# Designing a minibinder against a Chloroflexota ABM domain-containing protein

The site on this ABM domain-containing protein from Chloroflexota posed a problem of mixed chemistry. Acidic side chains and amides lay close to leucines and a tryptophan, so a binder had to cover greasy surface while leaving polar groups with partners or access to water.

Target sequence: MSEPIIFITTSQIEAGALDKCKDAFFKSVEFLEANGPQLLAAVCVDENELRAHSIQVHQDSESILAHWQLSDPYMRDVMQYLTTTRVDFYGQPNESVMEGMRRLSSQGTVISVTPRLVGFIRLSDKQ

Starting 70-residue minibinder: SKSPEEVLQELVEQLHEYLLEKTGKEYSLDNIREYYEKYPGVIPGVSADAQVKAVKKYQLPILIEWLESQ

Modelled complex:
Amino acid sequence: MSEPIIFITTSQIEAGALDKCKDAFFKSVEFLEANGPQLLAAVCVDENELRAHSIQVHQDSESILAHWQLSDPYMRDVMQYLTTTRVDFYGQPNESVMEGMRRLSSQGTVISVTPRLVGFIRLSDKQ
Amino acid sequence: SKSPEEVLQELVEQLHEYLLEKTGKEYSLDNIREYYEKYPGVIPGVSADAQVKAVKKYQLPILIEWLESQ
Repeated sequence: MSEPIIFITTSQIEAGALDKCKDAFFKSVEFLEANGPQLLAAVCVDENELRAHSIQVHQDSESILAHWQLSDPYMRDVMQYLTTTRVDFYGQPNESVMEGMRRLSSQGTVISVTPRLVGFIRLSDKQ
Repeated sequence: SKSPEEVLQELVEQLHEYLLEKTGKEYSLDNIREYYEKYPGVIPGVSADAQVKAVKKYQLPILIEWLESQ
């Protein structure tokens, strides 16, 4: 069983765009729930600091690649209202993920990888 | 190194061949290309082989559904 990878994107929301950004996030997460390969997707927003964290858990590197290949017009809408400042990986993304992340990121985006020491995932019992 | 257009072409050709083998149906090369040009597209810097592997593992039902609707 491959080790899951946590993928967290931190972004600054443009001043005055908070409500539009939140609406775009709701629609994007709805699309990802129906169509995406990730085990978890959550968006958390600090409204005072206008900071968003998009948190995803993926079973493997191919899941991250597939997530990026999926059509998501709502992701384009989200990107209008924010600037990504950093992307943090926890686990061991493969070289394809790392190269894709470097090519997809703007020049100022910080990218980090922290390998897993220990952990587990407990999936929903409802299935 | 391969250009983004070369990677896209390889991705489209590999998926076309795989879908024919898997489903017995020949999906349009132009429609497969449109999907990866219009939606998130080819991931820059990532080989066609790696991207095909991701499609095979996680994306086939979505891709097939879209192609059937064209």

The binder approached mainly through its third helix and the preceding loop. All structures, and the effect of every mutation, were inferred from computed models rather than measured. Each variant was compared with the parent sequence, the best design so far, and its mutations were kept only if it was predicted to bind better. Mutated residues always belong to the binder.

## 1. Positions 41 and 58

Valine went in place of loop residue Gly41, which grazed target Gln69, and tryptophan in place of Tyr58. From the third helix, that tyrosine had contacted target Pro37, Asp60, Glu62, Ser63 and Ala66, hydrogen-bonding to Asp60. Versus the parent sequence, this variant was predicted to be much the weaker binder. Val41 made a backbone hydrogen bond with Gln69. Trp58 still bonded to Asp60 but traded Ala66 for target Gln59, suggesting that the larger ring sat differently.

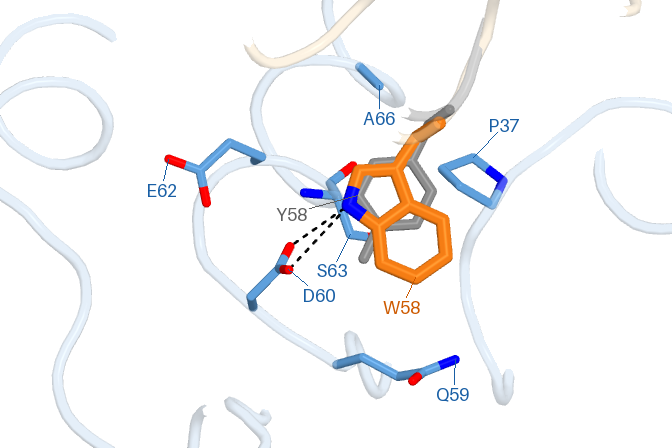
Tryptophan in place of Tyr58 near target Pro37, Asp60 and Ala66, with the old side chain gray, the new one orange and target residues blue. Only one of the repeated predictions is pictured each time, with dashes for its possible hydrogen bonds; some don't hold up in repeat predictions, and the text doesn't count them.

## 2. Positions 46 and 58

This variant had isoleucine in place of Val46, a loop residue against target Ser96, and phenylalanine in place of Tyr58, the partner of target Asp60. The modelled complex was likely far looser. Ile46 reached target Trp68, while binder Pro44 left target Arg103 and Leu104. Phe58 kept the ring's packing but had no hydroxyl for Asp60; either loss could have mattered.

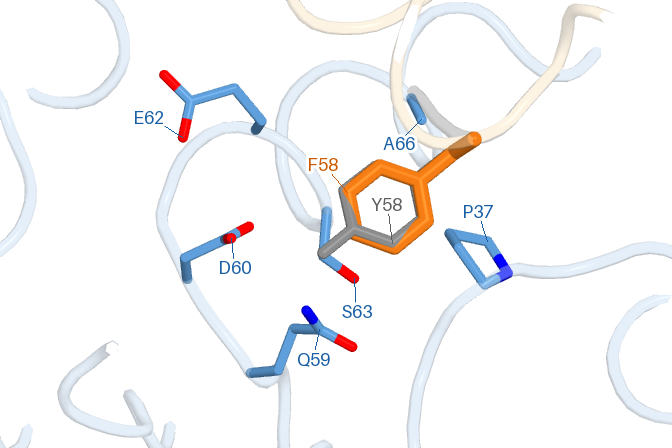
Phenylalanine in place of Tyr58, with target Pro37, Asp60 and Ala66.

## 3. Positions 55 and 58

Leucine in place of Val55, which brushed target Gln69 from the third helix, accompanied phenylalanine in place of the hydrogen-bonding Tyr58. The predicted verdict was a severely impaired binder. Leu55 remained marginal and Phe58 again lacked the bond to target Asp60. Both phenylalanine variants thus pointed to the hydroxyl, though neither isolated it.

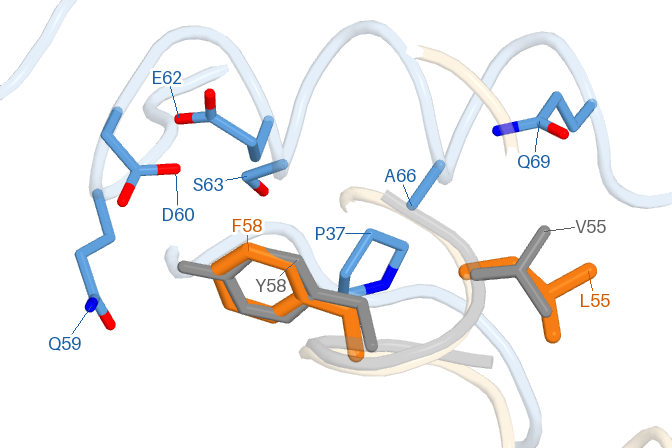
Phenylalanine in place of Tyr58 and leucine in place of Val55, with target Asp60 and Gln69.

## 4. Positions 46 and 51

Leucine went in place of both Val46, beside target Ser96, and Gln51, a third-helix residue hydrogen-bonded to target Gln69. The prediction flagged a large affinity loss. Leu46 moved to target Trp68 and Glu99, and Leu51 rested on Gln69 without bonding. Binder Ile43 lost target Leu65 and Gln69, so the new bulk may have displaced the loop.

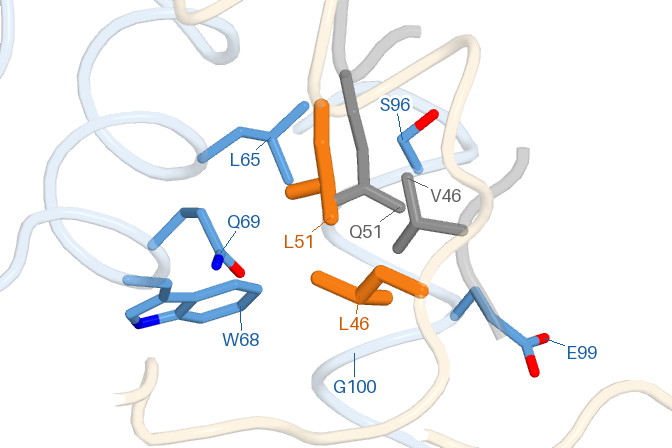
Leucine in place of Val46 and Gln51, with target Trp68, Gln69, Ser96 and Glu99.

## 5. Positions 39 and 62

Leucine went in place of Tyr39, which met target Ser71 from the second helix, and of Ile62, which met target Asn35 and Leu70 from the third. The computed verdict was improved binding, and this variant became the parent sequence. Leu39 lay against target Met79, while Leu62 retained only Asn35. Binder Tyr35 gained a hydrogen bond with Ser71, and binder Gln59 packed against target Ala66. Pairing leucine with nonpolar methionine plausibly helped, but the two mutations were not separated.

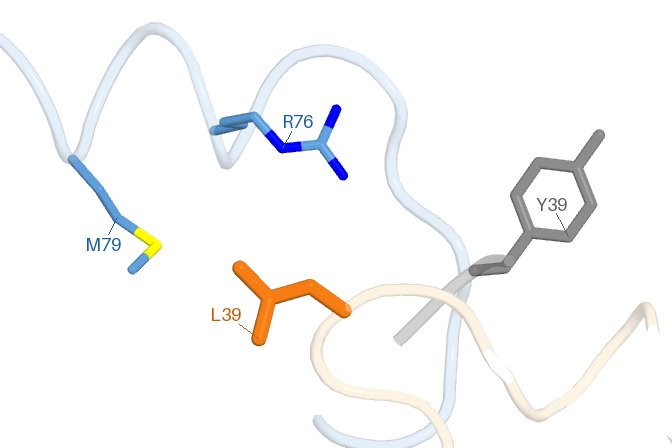
Leucine in place of Tyr39 near target Arg76 and Met79, with the old binder laid onto the new pose.

## 6. Positions 40 and 41

The loop received tryptophan in place of both Pro40, which rested on target Trp68, and Gly41, which skimmed Trp68 and Gln69. Versus the new parent sequence, this was predicted to be the weaker binder. Trp41 covered Trp68 and Gln69, but Trp40 only grazed target Arg76, and binder Tyr35 lost its hydrogen bond. Two adjacent indoles were perhaps too bulky here.

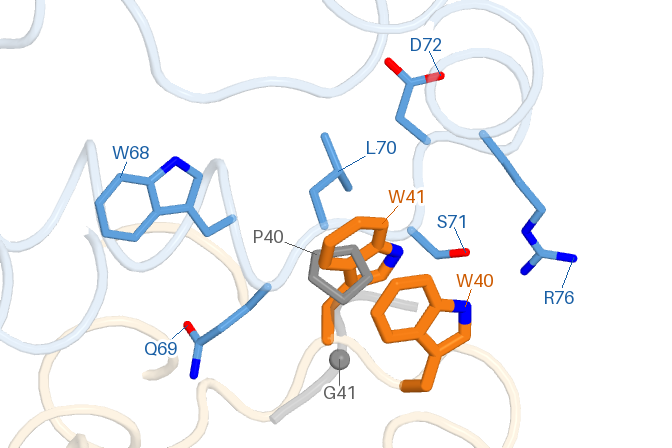
Tryptophan in place of Pro40 and Gly41, with target Trp68, Gln69 and Arg76.

## 7. Positions 39 and 40

Threonine went in place of Leu39 and phenylalanine in place of Pro40, which had touched target Met79 and Trp68, respectively. The modelled complex was likely looser. Thr39 met target Ser71, while Phe40 took over Met79 instead of Trp68. One nonpolar contact apparently had to do the work of two.

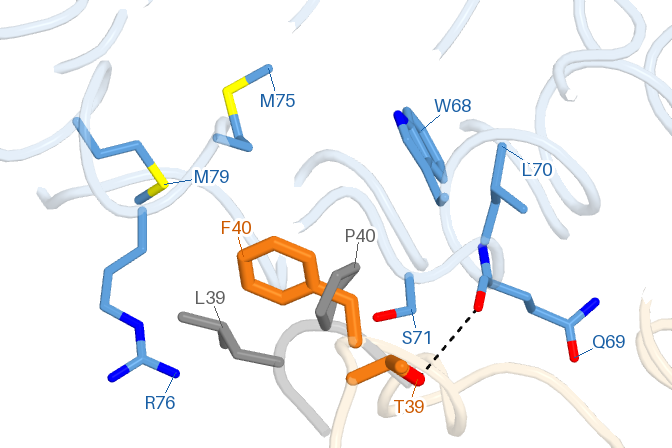
Threonine in place of Leu39 and phenylalanine in place of Pro40, with target Trp68, Ser71 and Met79.

## 8. Positions 43 and 54

Alanine went in place of loop residue Ile43, which lay against target Leu65, Trp68, Gln69 and Gly100. Phenylalanine went in place of Ala54, on the third helix facing target Glu62, Leu65 and Ala66. The prediction was a greatly impaired binder, with no reliable placement on the target. The pair may have emptied one snug space and overfilled another.

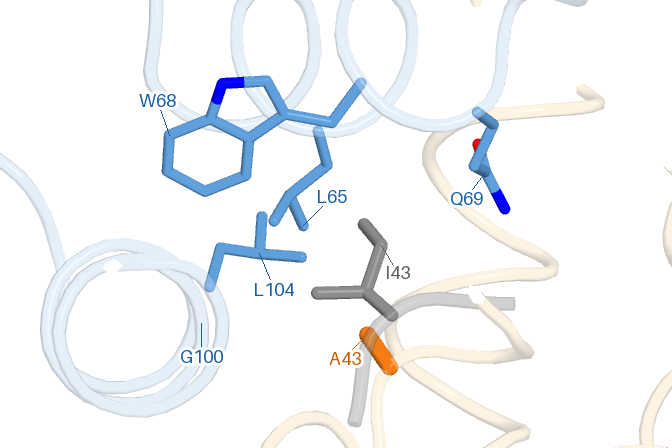
Alanine in place of Ile43 near target Leu65 and Trp68, with the variant laid onto the earlier design's pose.

## 9. Positions 58 and 62

Glutamate went in place of Tyr58, bonded to target Asp60, and asparagine in place of Leu62, which touched target Asn35. The calculation flagged a steep affinity loss and left the binding geometry uncertain. Glutamate would remove the ring and put negative charge near target Asp60 and Glu62, a plausible source of repulsion.

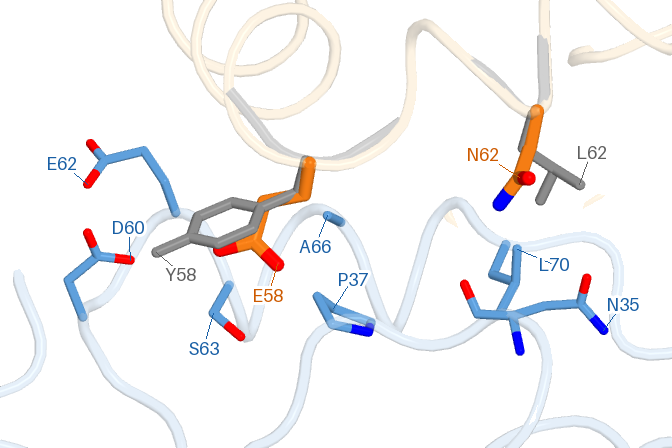
Glutamate in place of Tyr58 and asparagine in place of Leu62 near target Asn35 and Asp60, laid onto the earlier design's pose.

## 10. Positions 40 and 51

Arginine in place of Pro40, the neighbor of target Trp68, came with glycine in place of Gln51, hydrogen-bonded to target Gln69. The predicted verdict was sharply reduced binding. Arg40 lay along Gln69 and target Leu70, while Gly51 hardly reached Gln69. Glycine's flexibility may also have destabilized the third helix.

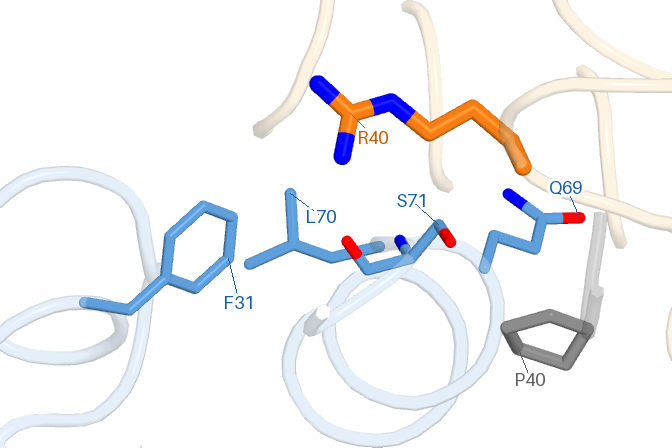
Arginine in place of Pro40 near target Gln69 and Leu70, with the old binder laid onto the new pose.

## 11. Positions 50 and 51

The third helix received tyrosine in place of Ala50, which skimmed target Leu65 and Ser96, and asparagine in place of Gln51, the partner of target Gln69. This was predicted to be a far weaker binder than the parent sequence. No dependable pose emerged, so crowding by tyrosine and the shorter reach of asparagine remained conjectures.

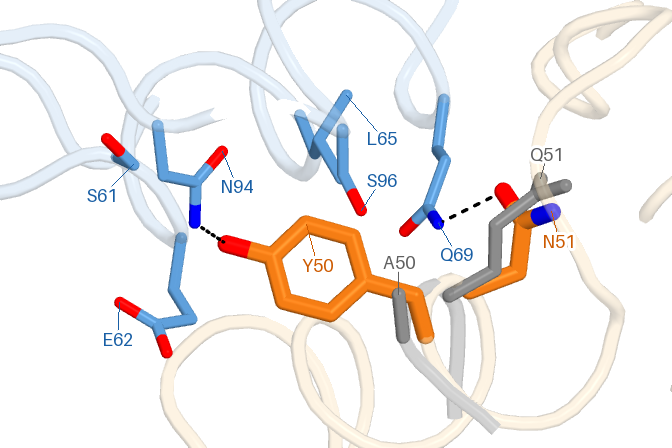
Tyrosine in place of Ala50 and asparagine in place of Gln51, with target Leu65, Gln69 and Ser96.

## 12. Positions 44 and 54

Tryptophan went in place of loop residue Pro44, which sat on target Arg103 and Leu104, and valine in place of Ala54, facing target Glu62, Leu65 and Ala66. The modelled complex was likely much looser. Trp44 only brushed Arg103, Val54 lost Glu62, and binder Ile43 left Leu65. Both sites seemed to suit compact residues.

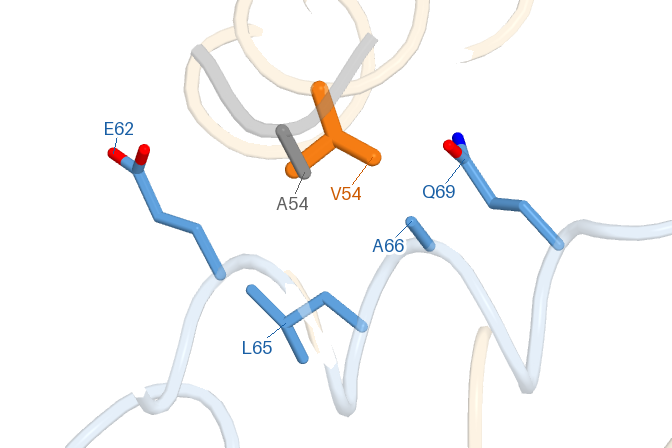
Valine in place of Ala54, with target Glu62, Leu65 and Ala66.

## 13. Positions 50 and 59

Valine went in place of Ala50, near target Leu65 and Ser96, and aspartate in place of binder Gln59. That third-helix glutamine had packed against target Ala66 and hydrogen-bonded to its backbone and to target Gln69. The computed verdict was a badly impaired binder. Val50 stayed peripheral, and Asp59 merely grazed target Leu70. A short, charged side chain probably suited the nonpolar Ala66 and Leu70 poorly.

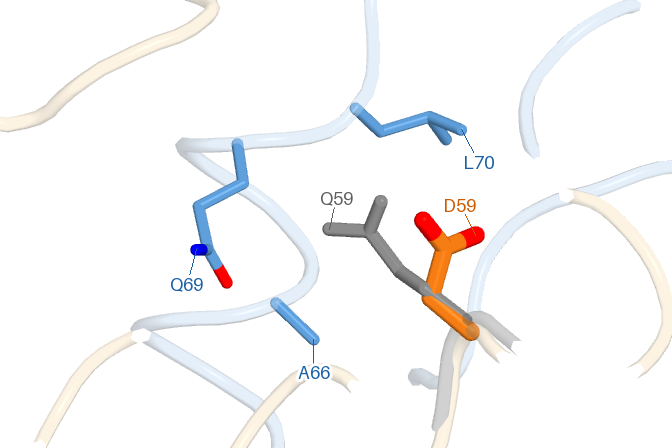
Aspartate in place of Gln59, with target Ala66, Gln69 and Leu70.

## 14. Positions 38 and 43

Glutamine went in place of Lys38, on the second helix against target Ser71, and alanine in place of Ile43, amid target Leu65, Trp68, Gln69 and Gly100. The prediction flagged a major affinity loss. Gln38 just reached target Arg76, Ala43 only skimmed Trp68 and Gly100, and binder Pro44 lost target Arg103 and Leu104. Together with variant 8, this suggested that isoleucine anchored the loop.

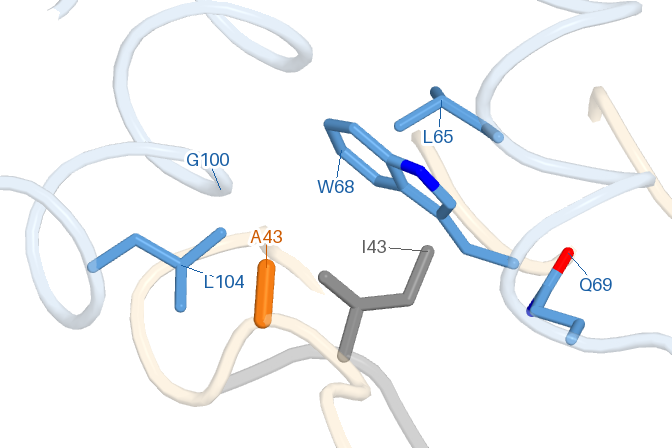
Alanine in place of Ile43, with target Leu65, Trp68, Gly100 and Leu104.

## 15. Positions 55 and 58

Leucine in place of Val55, at the edge of target Gln69, was paired with tryptophan in place of Tyr58, which spanned target Pro37, Asp60 and Ala66. The modelled verdict was greatly reduced binding. Leu55 added little contact. Trp58 again held Asp60 but missed Ala66, and binder Gln59 switched its backbone partner from Ala66 to target Asn35. A hydrogen-bond donor alone appeared insufficient at position 58.

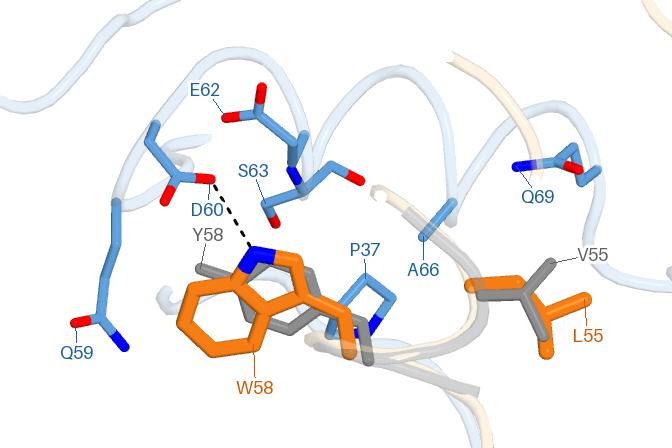
Tryptophan in place of Tyr58 and leucine in place of Val55, with target Asp60, Ala66 and Gln69.

## 16. Positions 45 and 58

Tryptophan went in place of loop residue Gly45, which grazed target Glu99 and Arg103, and histidine in place of Tyr58, the ring beside target Asp60 and Ala66. This was predicted to bind far more weakly than the parent sequence. Trp45 covered target Glu99, Gly100 and Arg103, but binder Pro40 and Pro44 lost contacts. His58 bonded to Asp60 and the target's Ser63 backbone yet missed Ala66. The additions apparently did not repay the lost packing.

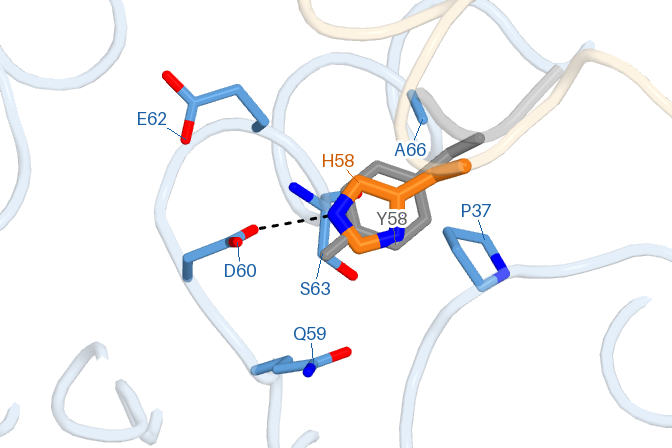
Histidine in place of Tyr58, with target Asp60, Ser63 and Ala66.

## 17. Positions 58 and 62

Aspartate went in place of both Tyr58, bonded to target Asp60, and Leu62, against target Asn35. The computed complex was likely far looser, and its arrangement could not be trusted. As in variant 9, a carboxylate at position 58 was probably repelled by target Asp60 and Glu62.

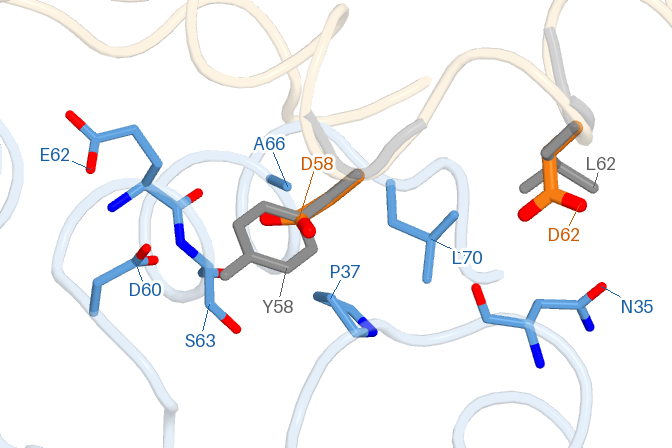
Aspartate in place of Tyr58 and Leu62 near target Asn35, Asp60 and Glu62, laid onto the earlier design's pose.

## 18. Positions 40 and 59

Methionine went in place of Pro40, on target Trp68, and leucine in place of binder Gln59, hydrogen-bonded to target Ala66 and Gln69. The predicted verdict was an improved binder, and both mutations were kept. Met40 lay along Gln69 and target Leu70, and Leu59 packed against Ala66. Binder Tyr36 and the Gly41 backbone now bonded to Gln69, perhaps compensating for the lost glutamine. Arg40 had reached the same target residues as Met40, so an uncharged chain may have suited them better, though its partner mutation differed.

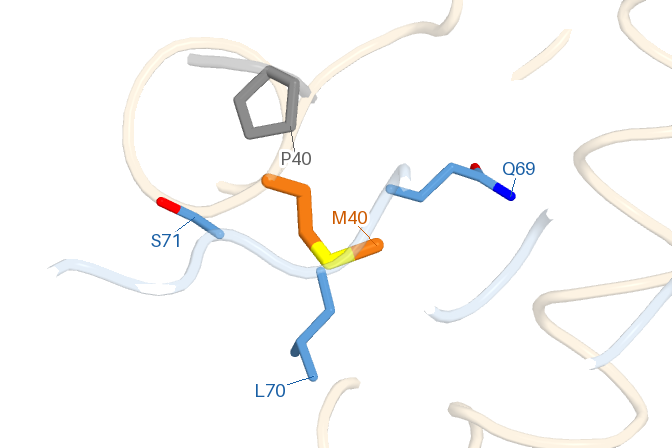
Methionine in place of Pro40 near target Gln69 and Leu70, with the old binder laid onto the new pose.

## The resulting design

Variant 18 was the best overall, carrying Leu39, Met40, Leu59 and Leu62. Its interface was modelled with confidence, and it was predicted to bind far better than the starting design.

Final sequence: SKSPEEVLQELVEQLHEYLLEKTGKEYSLDNIREYYEKLMGVIPGVSADAQVKAVKKYLLPLLIEWLESQ

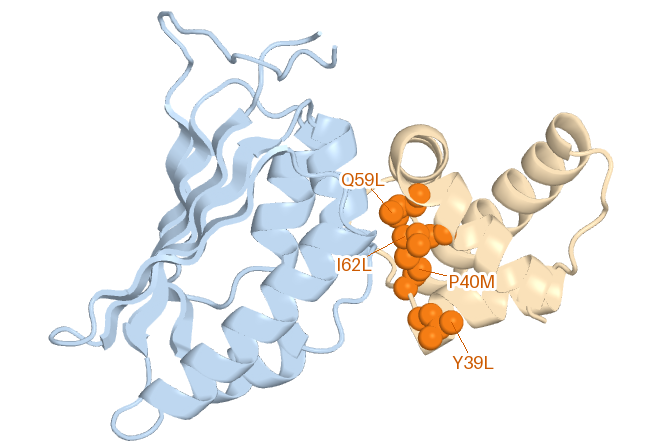
The final complex, with the target pale blue, the binder pale orange and side chains differing from the start as orange spheres.

## What the target wanted

Because mutations came in pairs, each positional preference was an inference. The predictions favored tyrosine at binder position 58, the only residue tried that both bonded to target Asp60 and covered Ala66. They favored Ile43 against target Leu65 and Trp68, Pro44 against Arg103 and Leu104, Val46 beside Ser96, and small alanines at 50 and 54. Binder Lys53 and Lys57, never varied, formed salt bridges with target Glu62 and Asp60.

Target Gln69 found hydrogen-bond partners in binder Tyr36, Gly41 and Gln51. Around this polar center, the predictions favored nonaromatic, hydrophobic side chains at 39, 40, 59 and 62, although Leu39 was no longer a clear contact in the final model. They disfavored acids at 58, 59 and 62, aromatic bulk in the loop, shrinking Ile43, enlarging Ala54 and replacing Gln51.